# Reading a nanobody interface with NikE

The starting design is a 120-residue nanobody that sits against a mostly helical surface of NikE, a bacterial nickel import ATP-binding protein. All structures and binding outcomes described here are computed by structure prediction rather than measured.

NikE sequence: MYLLELKGIFKSYRRGGLFGTRERISVLKDIHLGLEEGACVGLLGRSGCGKSTLGRIALNLEPPDAGQVFYQGRRLETLNREAYREYRRNAQVVFQNSQGATNPRLTAGEIIAEPILNFENPEKKALRRRVDELLERVGLASADAEKSPRQFSGGELQRICIARAIALSPRLIVLDEAVSSLDMLIQARIIDLLLELQRELKMTYLFISHDIRVLLKVSDRLVVMHDGRLVEQSLDMEAVDGFTHPMFTRLLEAILPPTPARVN

Starting nanobody: QVQLVESGGGVVQPGRSLRLSCAASGFLEDAFLSGWYRQAPGKQRELVASIKLLGGKTNYADSVKGRFTISRDNSKNTMYLQMNSLKPEDTAVYYCATNIYVFFRVRAYWGQGTQVTVSS

Structure prediction before any mutation:
Amino acid sequence: MYLLELKGIFKSYRRGGLFGTRERISVLKDIHLGLEEGACVGLLGRSGCGKSTLGRIALNLEPPDAGQVFYQGRRLETLNREAYREYRRNAQVVFQNSQGATNPRLTAGEIIAEPILNFENPEKKALRRRVDELLERVGLASADAEKSPRQFSGGELQRICIARAIALSPRLIVLDEAVSSLDMLIQARIIDLLLELQRELKMTYLFISHDIRVLLKVSDRLVVMHDGRLVEQSLDMEAVDGFTHPMFTRLLEAILPPTPARVN
Amino acid sequence: QVQLVESGGGVVQPGRSLRLSCAASGFLEDAFLSGWYRQAPGKQRELVASIKLLGGKTNYADSVKGRFTISRDNSKNTMYLQMNSLKPEDTAVYYCATNIYVFFRVRAYWGQGTQVTVSS
Repeated sequence: MYLLELKGIFKSYRRGGLFGTRERISVLKDIHLGLEEGACVGLLGRSGCGKSTLGRIALNLEPPDAGQVFYQGRRLETLNREAYREYRRNAQVVFQNSQGATNPRLTAGEIIAEPILNFENPEKKALRRRVDELLERVGLASADAEKSPRQFSGGELQRICIARAIALSPRLIVLDEAVSSLDMLIQARIIDLLLELQRELKMTYLFISHDIRVLLKVSDRLVVMHDGRLVEQSLDMEAVDGFTHPMFTRLLEAILPPTPARVN
Repeated sequence: QVQLVESGGGVVQPGRSLRLSCAASGFLEDAFLSGWYRQAPGKQRELVASIKLLGGKTNYADSVKGRFTISRDNSKNTMYLQMNSLKPEDTAVYYCATNIYVFFRVRAYWGQGTQVTVSS
């Protein structure tokens, strides 16, 4: 059964110069997507294909122009204020740019605590214990709670963003190019962390990336987006070798190995 | 070149157990999924069980859930299928497979197959 379901989603934005206020750029075109509870659904596409817009709509950060989003069978558009707040508690995001996603005036502990303070009123000691546990869960020390974002490597700061995202024990995390800015060794460590956390906390992931190698490794099923449409969807990863859409083939070809010597 | 070699097939009585092994060799760096498939006479090849190489998440056909267990030994590049409570309908040639991103394609590589026969 689906934790989240998008039905018939359309989205466009106005784009124009001084006199072109009526030009609409269609970004999403008749999107149908279900996220199975506890699954990692990989969303593959090139930059500008509509992936991030789909992620924002899934998070209820902006409405679609048409279609509906369902959370556990309930339409998001019909949620009252209290139910909307509870959805926001359960649907979290990790972005690609960890520096841009953190307030540089806050310590790591304050960054991690932010969602807890927004949704709860814990005692100071209880908050400290939760922050310490979250830091440890993402492989950082409790002493790191006092550091500012500038004092972390990109991989460490992404671990802090992950700790923030899991702080409320959410049911859904959208991972929006969450490992794309990291070097290959750090990327692998963050991916291992994300999969371990998913298993332990029984979370659902929408894993958005342009990197097929990452998505092949992390996904329970793969979805391919091109020009605002879902052009391939698998039921599982066993079915991916049957994908035939030309844009899927082009995405595979865009990932070239380092310049290997030609074999004689 | 990727090579997969199955072993452990044979003839057994209903209710008994067998353990299949699949040893993998060759270029496996971009492998992401491994599994067991079976093909009974006159039928299409079907998935029995699969395992993600990263994270170890498993998937089973409904007909084998609770009876079969897929596992992997990462240090040996060997995948196993423990088959308990065998039934005559489990009779088939069993193939191991590994899905790899290679030469700008997602490809499945297959073993030669091993016969499992469940009969009195």

Numbering runs sequentially along each chain and follows no antibody scheme. All three binding loops (CDRs) meet the target. The nanobody's Phe32, Tyr101 and Val106 gather around NikE's Leu216, while its Leu33, Leu47 and Ser50 touch NikE's Glu238. Lys57 in CDR2 forms a salt bridge with the target's Asp220.

Each candidate is made from, and compared with, the best design so far, called the parent sequence.

## Lys52His and Val106Trp

What happens when CDR2 gains a histidine and CDR3 a tryptophan? The pair is predicted to impair binding severely. In the parent sequence, Lys52 hydrogen-bonds to the backbone of NikE's Ser219, and Val106 rests against its Leu216, Val240 and Asp241. The candidate cannot be placed reliably. A lost hydrogen bond or an oversized ring could be responsible.

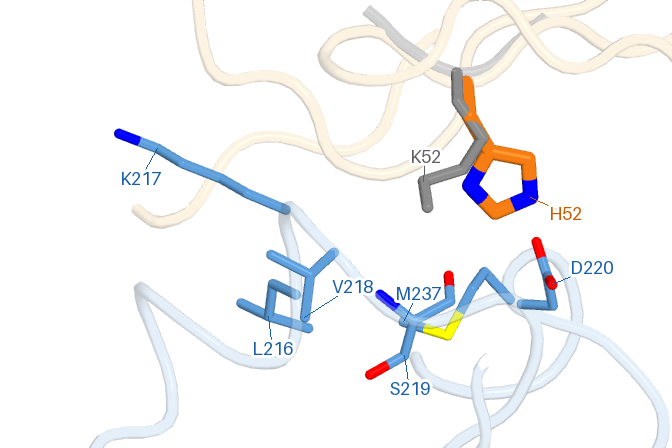
Lys52His is laid onto the parent's pose near NikE's Ser219 and Asp220, with the old side chain gray, the new one orange and target residues blue. Here and below, any dashes link polar atoms that lie close in one sampled model; the text counts only contacts that most of the models share.

## Asn59Tyr and Phe104Met

How does the nanobody fare with Asn59Tyr and Phe104Met together? The predicted effect is strongly negative. Asn59 in CDR2 only grazes the target's Asp236 and Glu238, whereas Phe104 in CDR3 lies against its Glu253, Leu256 and Pro257. No dependable pose emerges, so crowding at 59 cannot be distinguished from loss of the ring at 104.

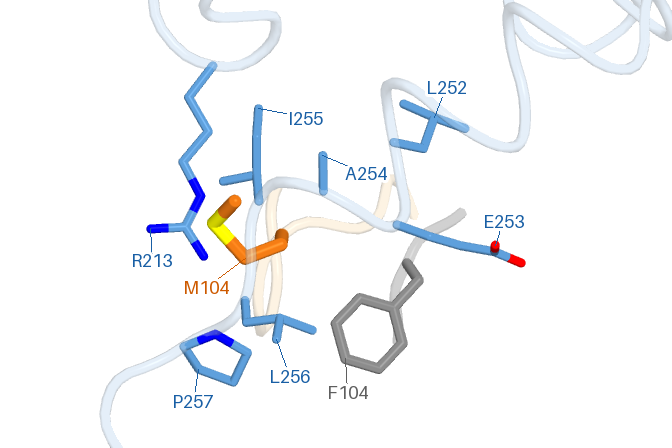
Phe104Met is overlaid on the parent's pose beside NikE's Glu253, Leu256 and Pro257.

## Phe103Asp

What does replacing CDR3's Phe103 with aspartate do? It is predicted to improve binding, and this candidate becomes the parent sequence. Neither side chain holds a steady contact with NikE, so local contacts do not explain the gain. Elsewhere, the nanobody's Asp30 now touches the target's Arg213, which suggests an indirect effect on how the loops sit.

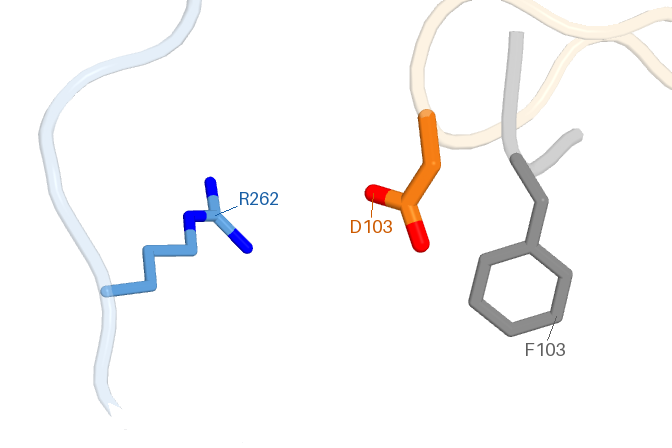
Phe103Asp is shown with NikE's Arg262.

## Tyr101Arg

Can arginine stand in for Tyr101 in CDR3? This mutation is expected to reduce affinity sharply. The tyrosine lies against Ile212, Arg213 and Leu216 on a NikE helix, and the candidate has no convincing placement. A positive charge probably suits neither the two hydrophobic residues nor the target's own arginine.

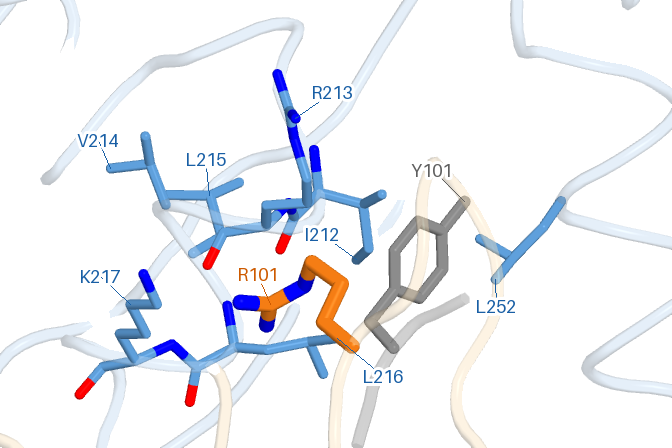
Tyr101Arg is superimposed on the parent's pose by NikE's Ile212, Arg213 and Leu216.

## Tyr101Gln

What about uncharged glutamine at the same position? The predicted effect is again strongly negative. The ring that covers NikE's Ile212, Arg213 and Leu216 is gone, and the pose becomes uncertain. Charge repulsion cannot account for both results, so the likelier shared problem is a strongly polar side chain on a largely nonpolar patch.

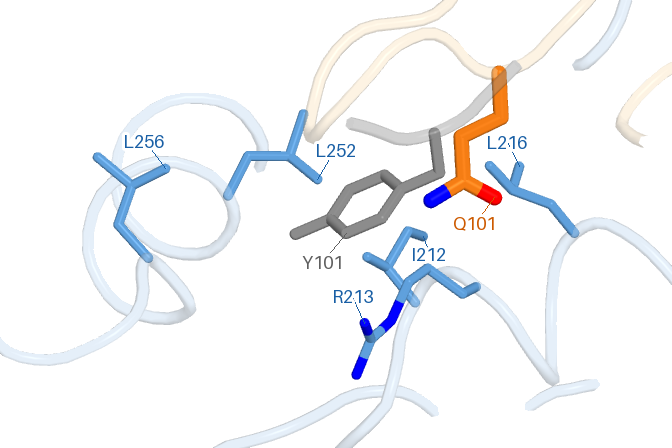
Tyr101Gln appears with the target's Ile212, Arg213, Leu216 and Leu252.

## Asp30Tyr

How does tyrosine compare with Asp30 in CDR1? It is predicted to impair binding. The aspartate touches NikE's Arg213 and forms a salt bridge with its Lys217, while tyrosine meets its Pro258 instead. The pose shifts: the nanobody's Leu33, Leu47 and Lys52 gain contacts, but its Phe32, Leu54 and Asn59 lose some. The cost may reflect this rearrangement around a bulky ring as well as the missing charge.

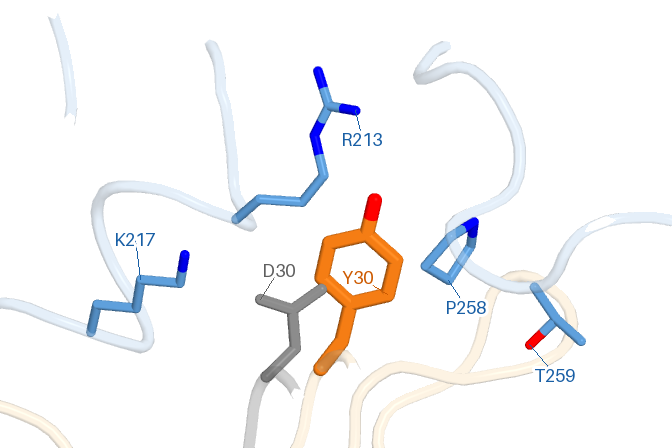
Asp30Tyr is drawn with NikE's Arg213, Lys217 and Pro258.

## Ala97Val and Val106Tyr

What follows from enlarging two CDR3 residues through Ala97Val and Val106Tyr? Together they are expected to reduce affinity greatly. In the parent sequence, Ala97 touches NikE's Val240, and Val106 nestles against its Leu216, Phe243 and Phe248. The candidate finds no reliable pose. Overcrowding is plausible, though either mutation could cause it.

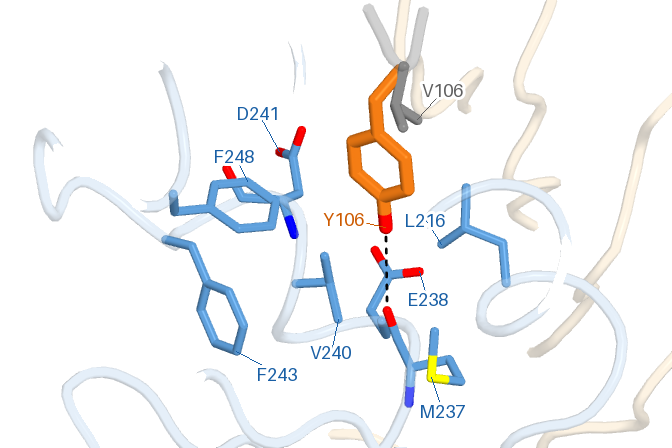
Val106Tyr is shown among the target's Leu216, Val240, Phe243 and Phe248.

## Leu33Tyr

Does swapping CDR1's Leu33 for tyrosine matter? It does, with a large negative predicted effect. Leucine fits against NikE's Glu238, Ala239 and Val240, whereas the tyrosine candidate cannot be positioned with confidence. A longer, rigid side chain may not fit this stretch of the target.

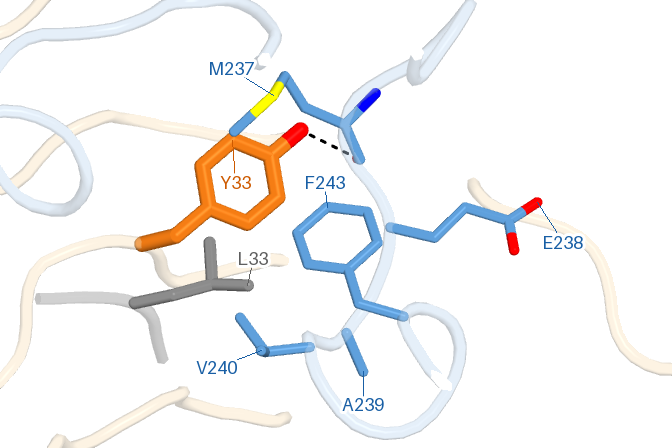
Leu33Tyr appears beside NikE's Glu238, Ala239 and Val240.

## Tyr101Leu

Can leucine take the place of Tyr101? Predicted binding is about the same, and the parent sequence keeps tyrosine. Leucine still touches NikE's Arg213 and Leu216, though not Ile212. The pose shifts, with the nanobody gaining contacts at Leu33, Lys52 and Val106 and losing some at Asp30, Phe32 and Leu54. Set beside arginine and glutamine, leucine suggests that hydrophobic character matters more here than the ring itself.

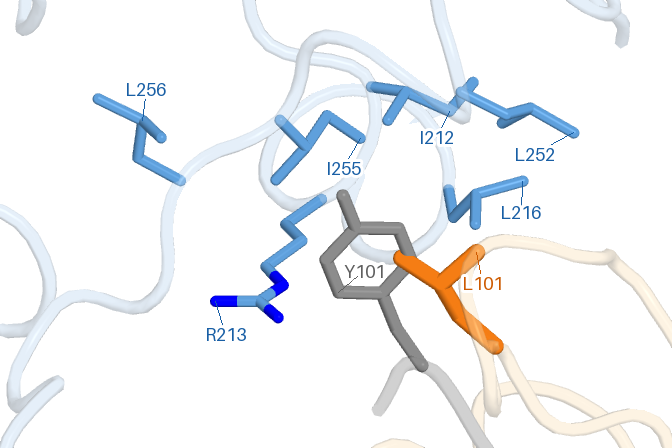
Tyr101Leu is drawn with the target's Ile212, Arg213 and Leu216.

## Phe32Met

What happens when methionine replaces Phe32 in CDR1? The mutation is predicted to impair binding severely. Phenylalanine presses against NikE's Leu216, Lys217 and Phe243, and with methionine no trustworthy pose remains. Both side chains are hydrophobic, so the ring's broad, rigid face may be what this site needs.

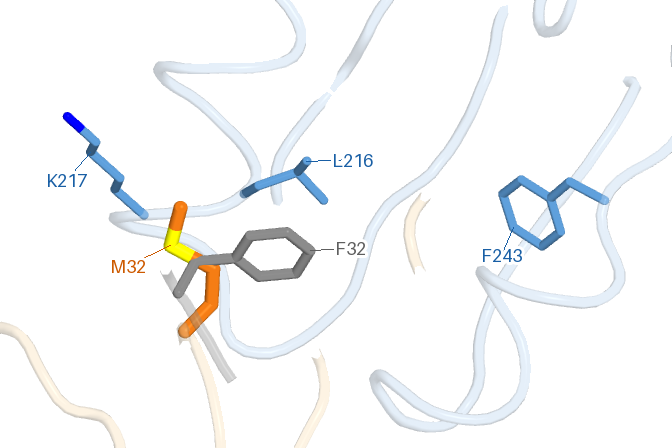
Phe32Met is shown with NikE's Leu216, Lys217 and Phe243.

## Asn99Lys and Val106Ile

What do Asn99Lys and Val106Ile do together in CDR3? They are expected to enhance affinity, and both join Phe103Asp in the parent sequence.

Asn99 touches NikE's Val240 and hydrogen-bonds to its backbone. Lysine instead bonds to the backbone of the target's Glu238 and forms a salt bridge with its Asp241. Isoleucine keeps valine's contacts with NikE's Leu216 and Phe248, trading Phe243 for Asp241 and Leu252. As the pose shifts, the nanobody's Leu33, Leu47 and Lys52 gain contacts and its Asn59 loses a hydrogen bond. Charge pairing and fuller hydrophobic packing could both help, but their contributions cannot be separated.

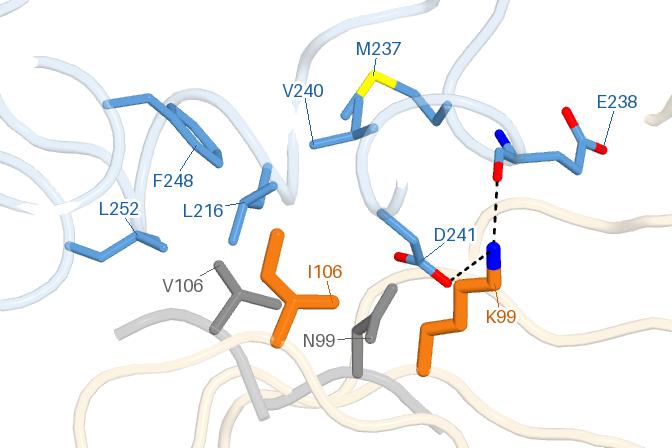
Asn99Lys and Val106Ile appear with NikE's Leu216, Glu238, Asp241, Phe248 and Leu252.

## Phe32Leu

How does leucine serve in place of Phe32? The predicted effect is strongly negative. The ring now rests on the target's Leu216 and Lys217, and without it the candidate has no dependable placement. Together with the methionine result, this points to a need for aromatic shape beyond simple hydrophobicity.

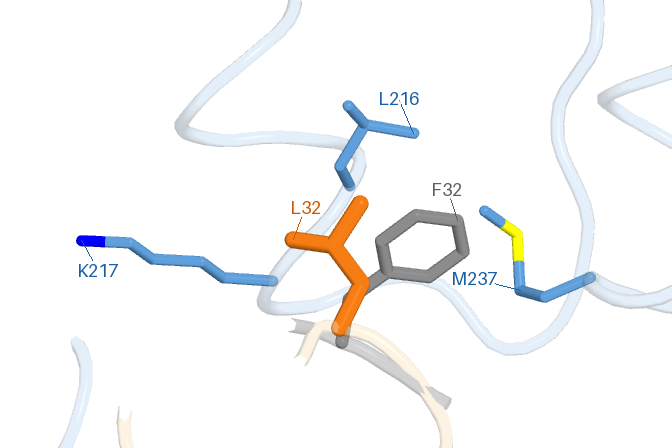
Phe32Leu is drawn near NikE's Leu216, Lys217 and Met237.

## Glu29Asp and Leu54Arg

What comes of pairing Glu29Asp in CDR1 with Leu54Arg in CDR2? Expected affinity hardly changes, and neither mutation is kept. Glu29 only brushes NikE's Lys217, and aspartate makes no lasting contact. Leu54 touches the target's Ile191, Leu195 and Lys217. Arginine forms a salt bridge with NikE's Asp192 but lies against the like-charged Lys217, while the nanobody's Phe32 and Ile106 lose some packing. Gains and losses may cancel.

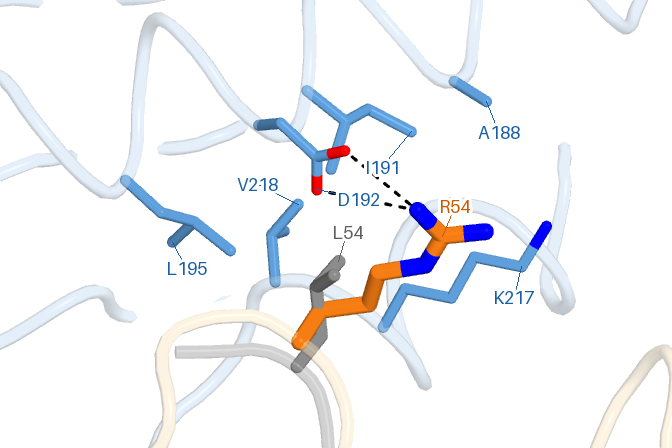
Leu54Arg is shown with the target's Ile191, Asp192, Leu195 and Lys217.

## Asp30Ser and Leu54Thr

How do two small polar residues, serine at 30 and threonine at 54, perform? The predicted effect is roughly neutral, so the parent sequence stands. Serine gives up the salt bridge to NikE's Lys217, and the nanobody's Phe32 also loses touch with that lysine. Threonine retains the target's Leu195 and Lys217 but not Ile191. Neither the salt bridge nor leucine's full bulk seems essential in this combination.

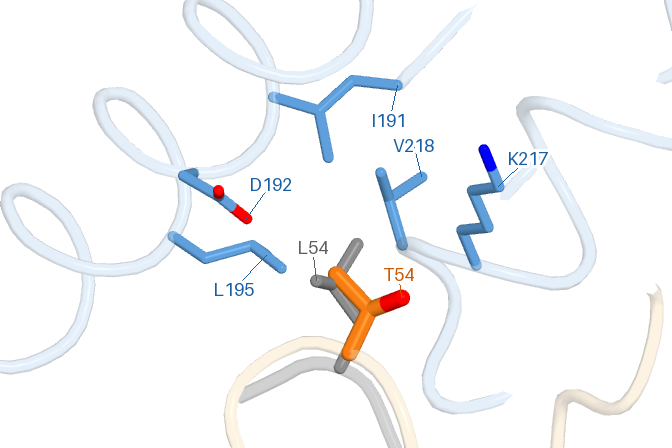
Leu54Thr appears beside NikE's Ile191, Leu195 and Lys217.

## Gly55Lys

What does a lysine do in place of CDR2's Gly55? Predicted binding stays about level, and glycine is retained. Glycine scarcely reaches NikE's Leu195 and Arg199. Lysine lies along its Leu195 and Val218, hydrogen-bonds to the Val218 backbone and forms a salt bridge with Asp220. Among other changes, however, the nanobody's Lys52 exchanges its backbone bonds to the target's Val218 and Ser219 for packing contacts. The mutation may mostly redistribute interactions.

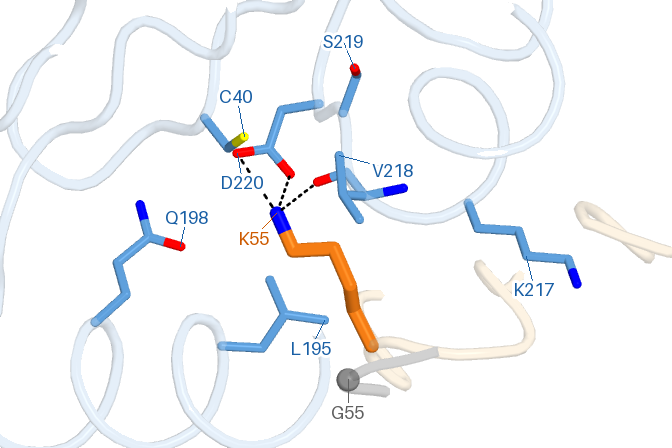
Gly55Lys is drawn with NikE's Leu195, Val218 and Asp220.

## Lys99Tyr

Can tyrosine substitute for Lys99 in CDR3? It is expected to reduce affinity, so lysine stays. The salt bridge to NikE's Asp241 and the hydrogen bond to its Glu238 backbone disappear, and tyrosine only skims those residues. A flexible, positive side chain appears better matched to this acidic patch.

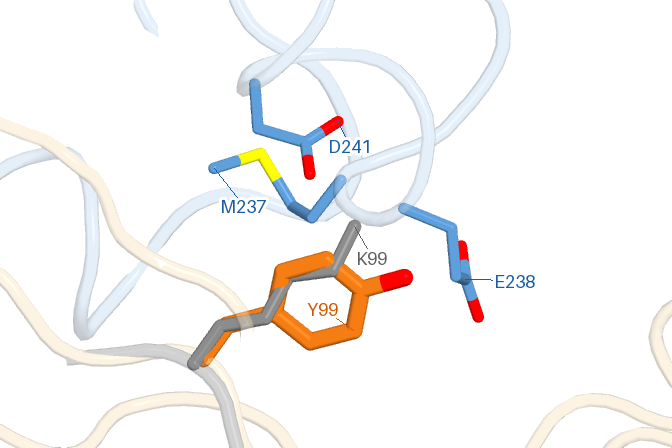
Lys99Tyr is shown with the target's Met237, Glu238 and Asp241.

## The design with Asn99Lys, Phe103Asp and Val106Ile

The best design overall carries these three mutations, which together are predicted to improve binding greatly over the start. Its interface is modelled with confidence.

Final nanobody: QVQLVESGGGVVQPGRSLRLSCAASGFLEDAFLSGWYRQAPGKQRELVASIKLLGGKTNYADSVKGRFTISRDNSKNTMYLQMNSLKPEDTAVYYCATKIYVDFRIRAYWGQGTQVTVSS

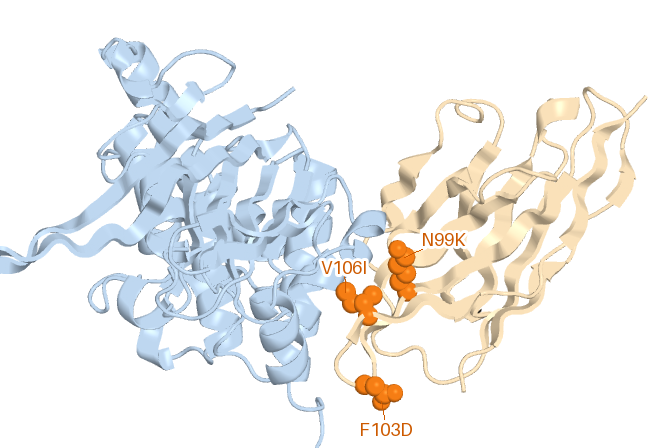
The whole final complex shows NikE in pale blue and the nanobody in pale orange, with the side chains of Asn99Lys, Phe103Asp and Val106Ile as orange spheres.

## What NikE wants from a binder

The predictions favor a hydrophobic cluster around NikE's Leu216: phenylalanine at nanobody position 32, tyrosine or leucine at 101, and a compact branched residue such as isoleucine at 106. Leucine at 33 covers the target's Met237 and Glu238.

Around this cluster, they favor lysine at 99 facing NikE's Asp241. The best design also pairs its Lys52 and Lys57 with the target's Asp220, although neither is tested alone. Aspartate is preferred to phenylalanine at 103 despite making no steady contact, and nanobody positions 29, 54 and 55 appear tolerant.

The predictions argue against methionine or leucine at 32, arginine or glutamine at 101, and tyrosine at 30, 33 or 99. Large aromatic residues at 106 also look unfavorable, though that evidence comes only from paired mutations.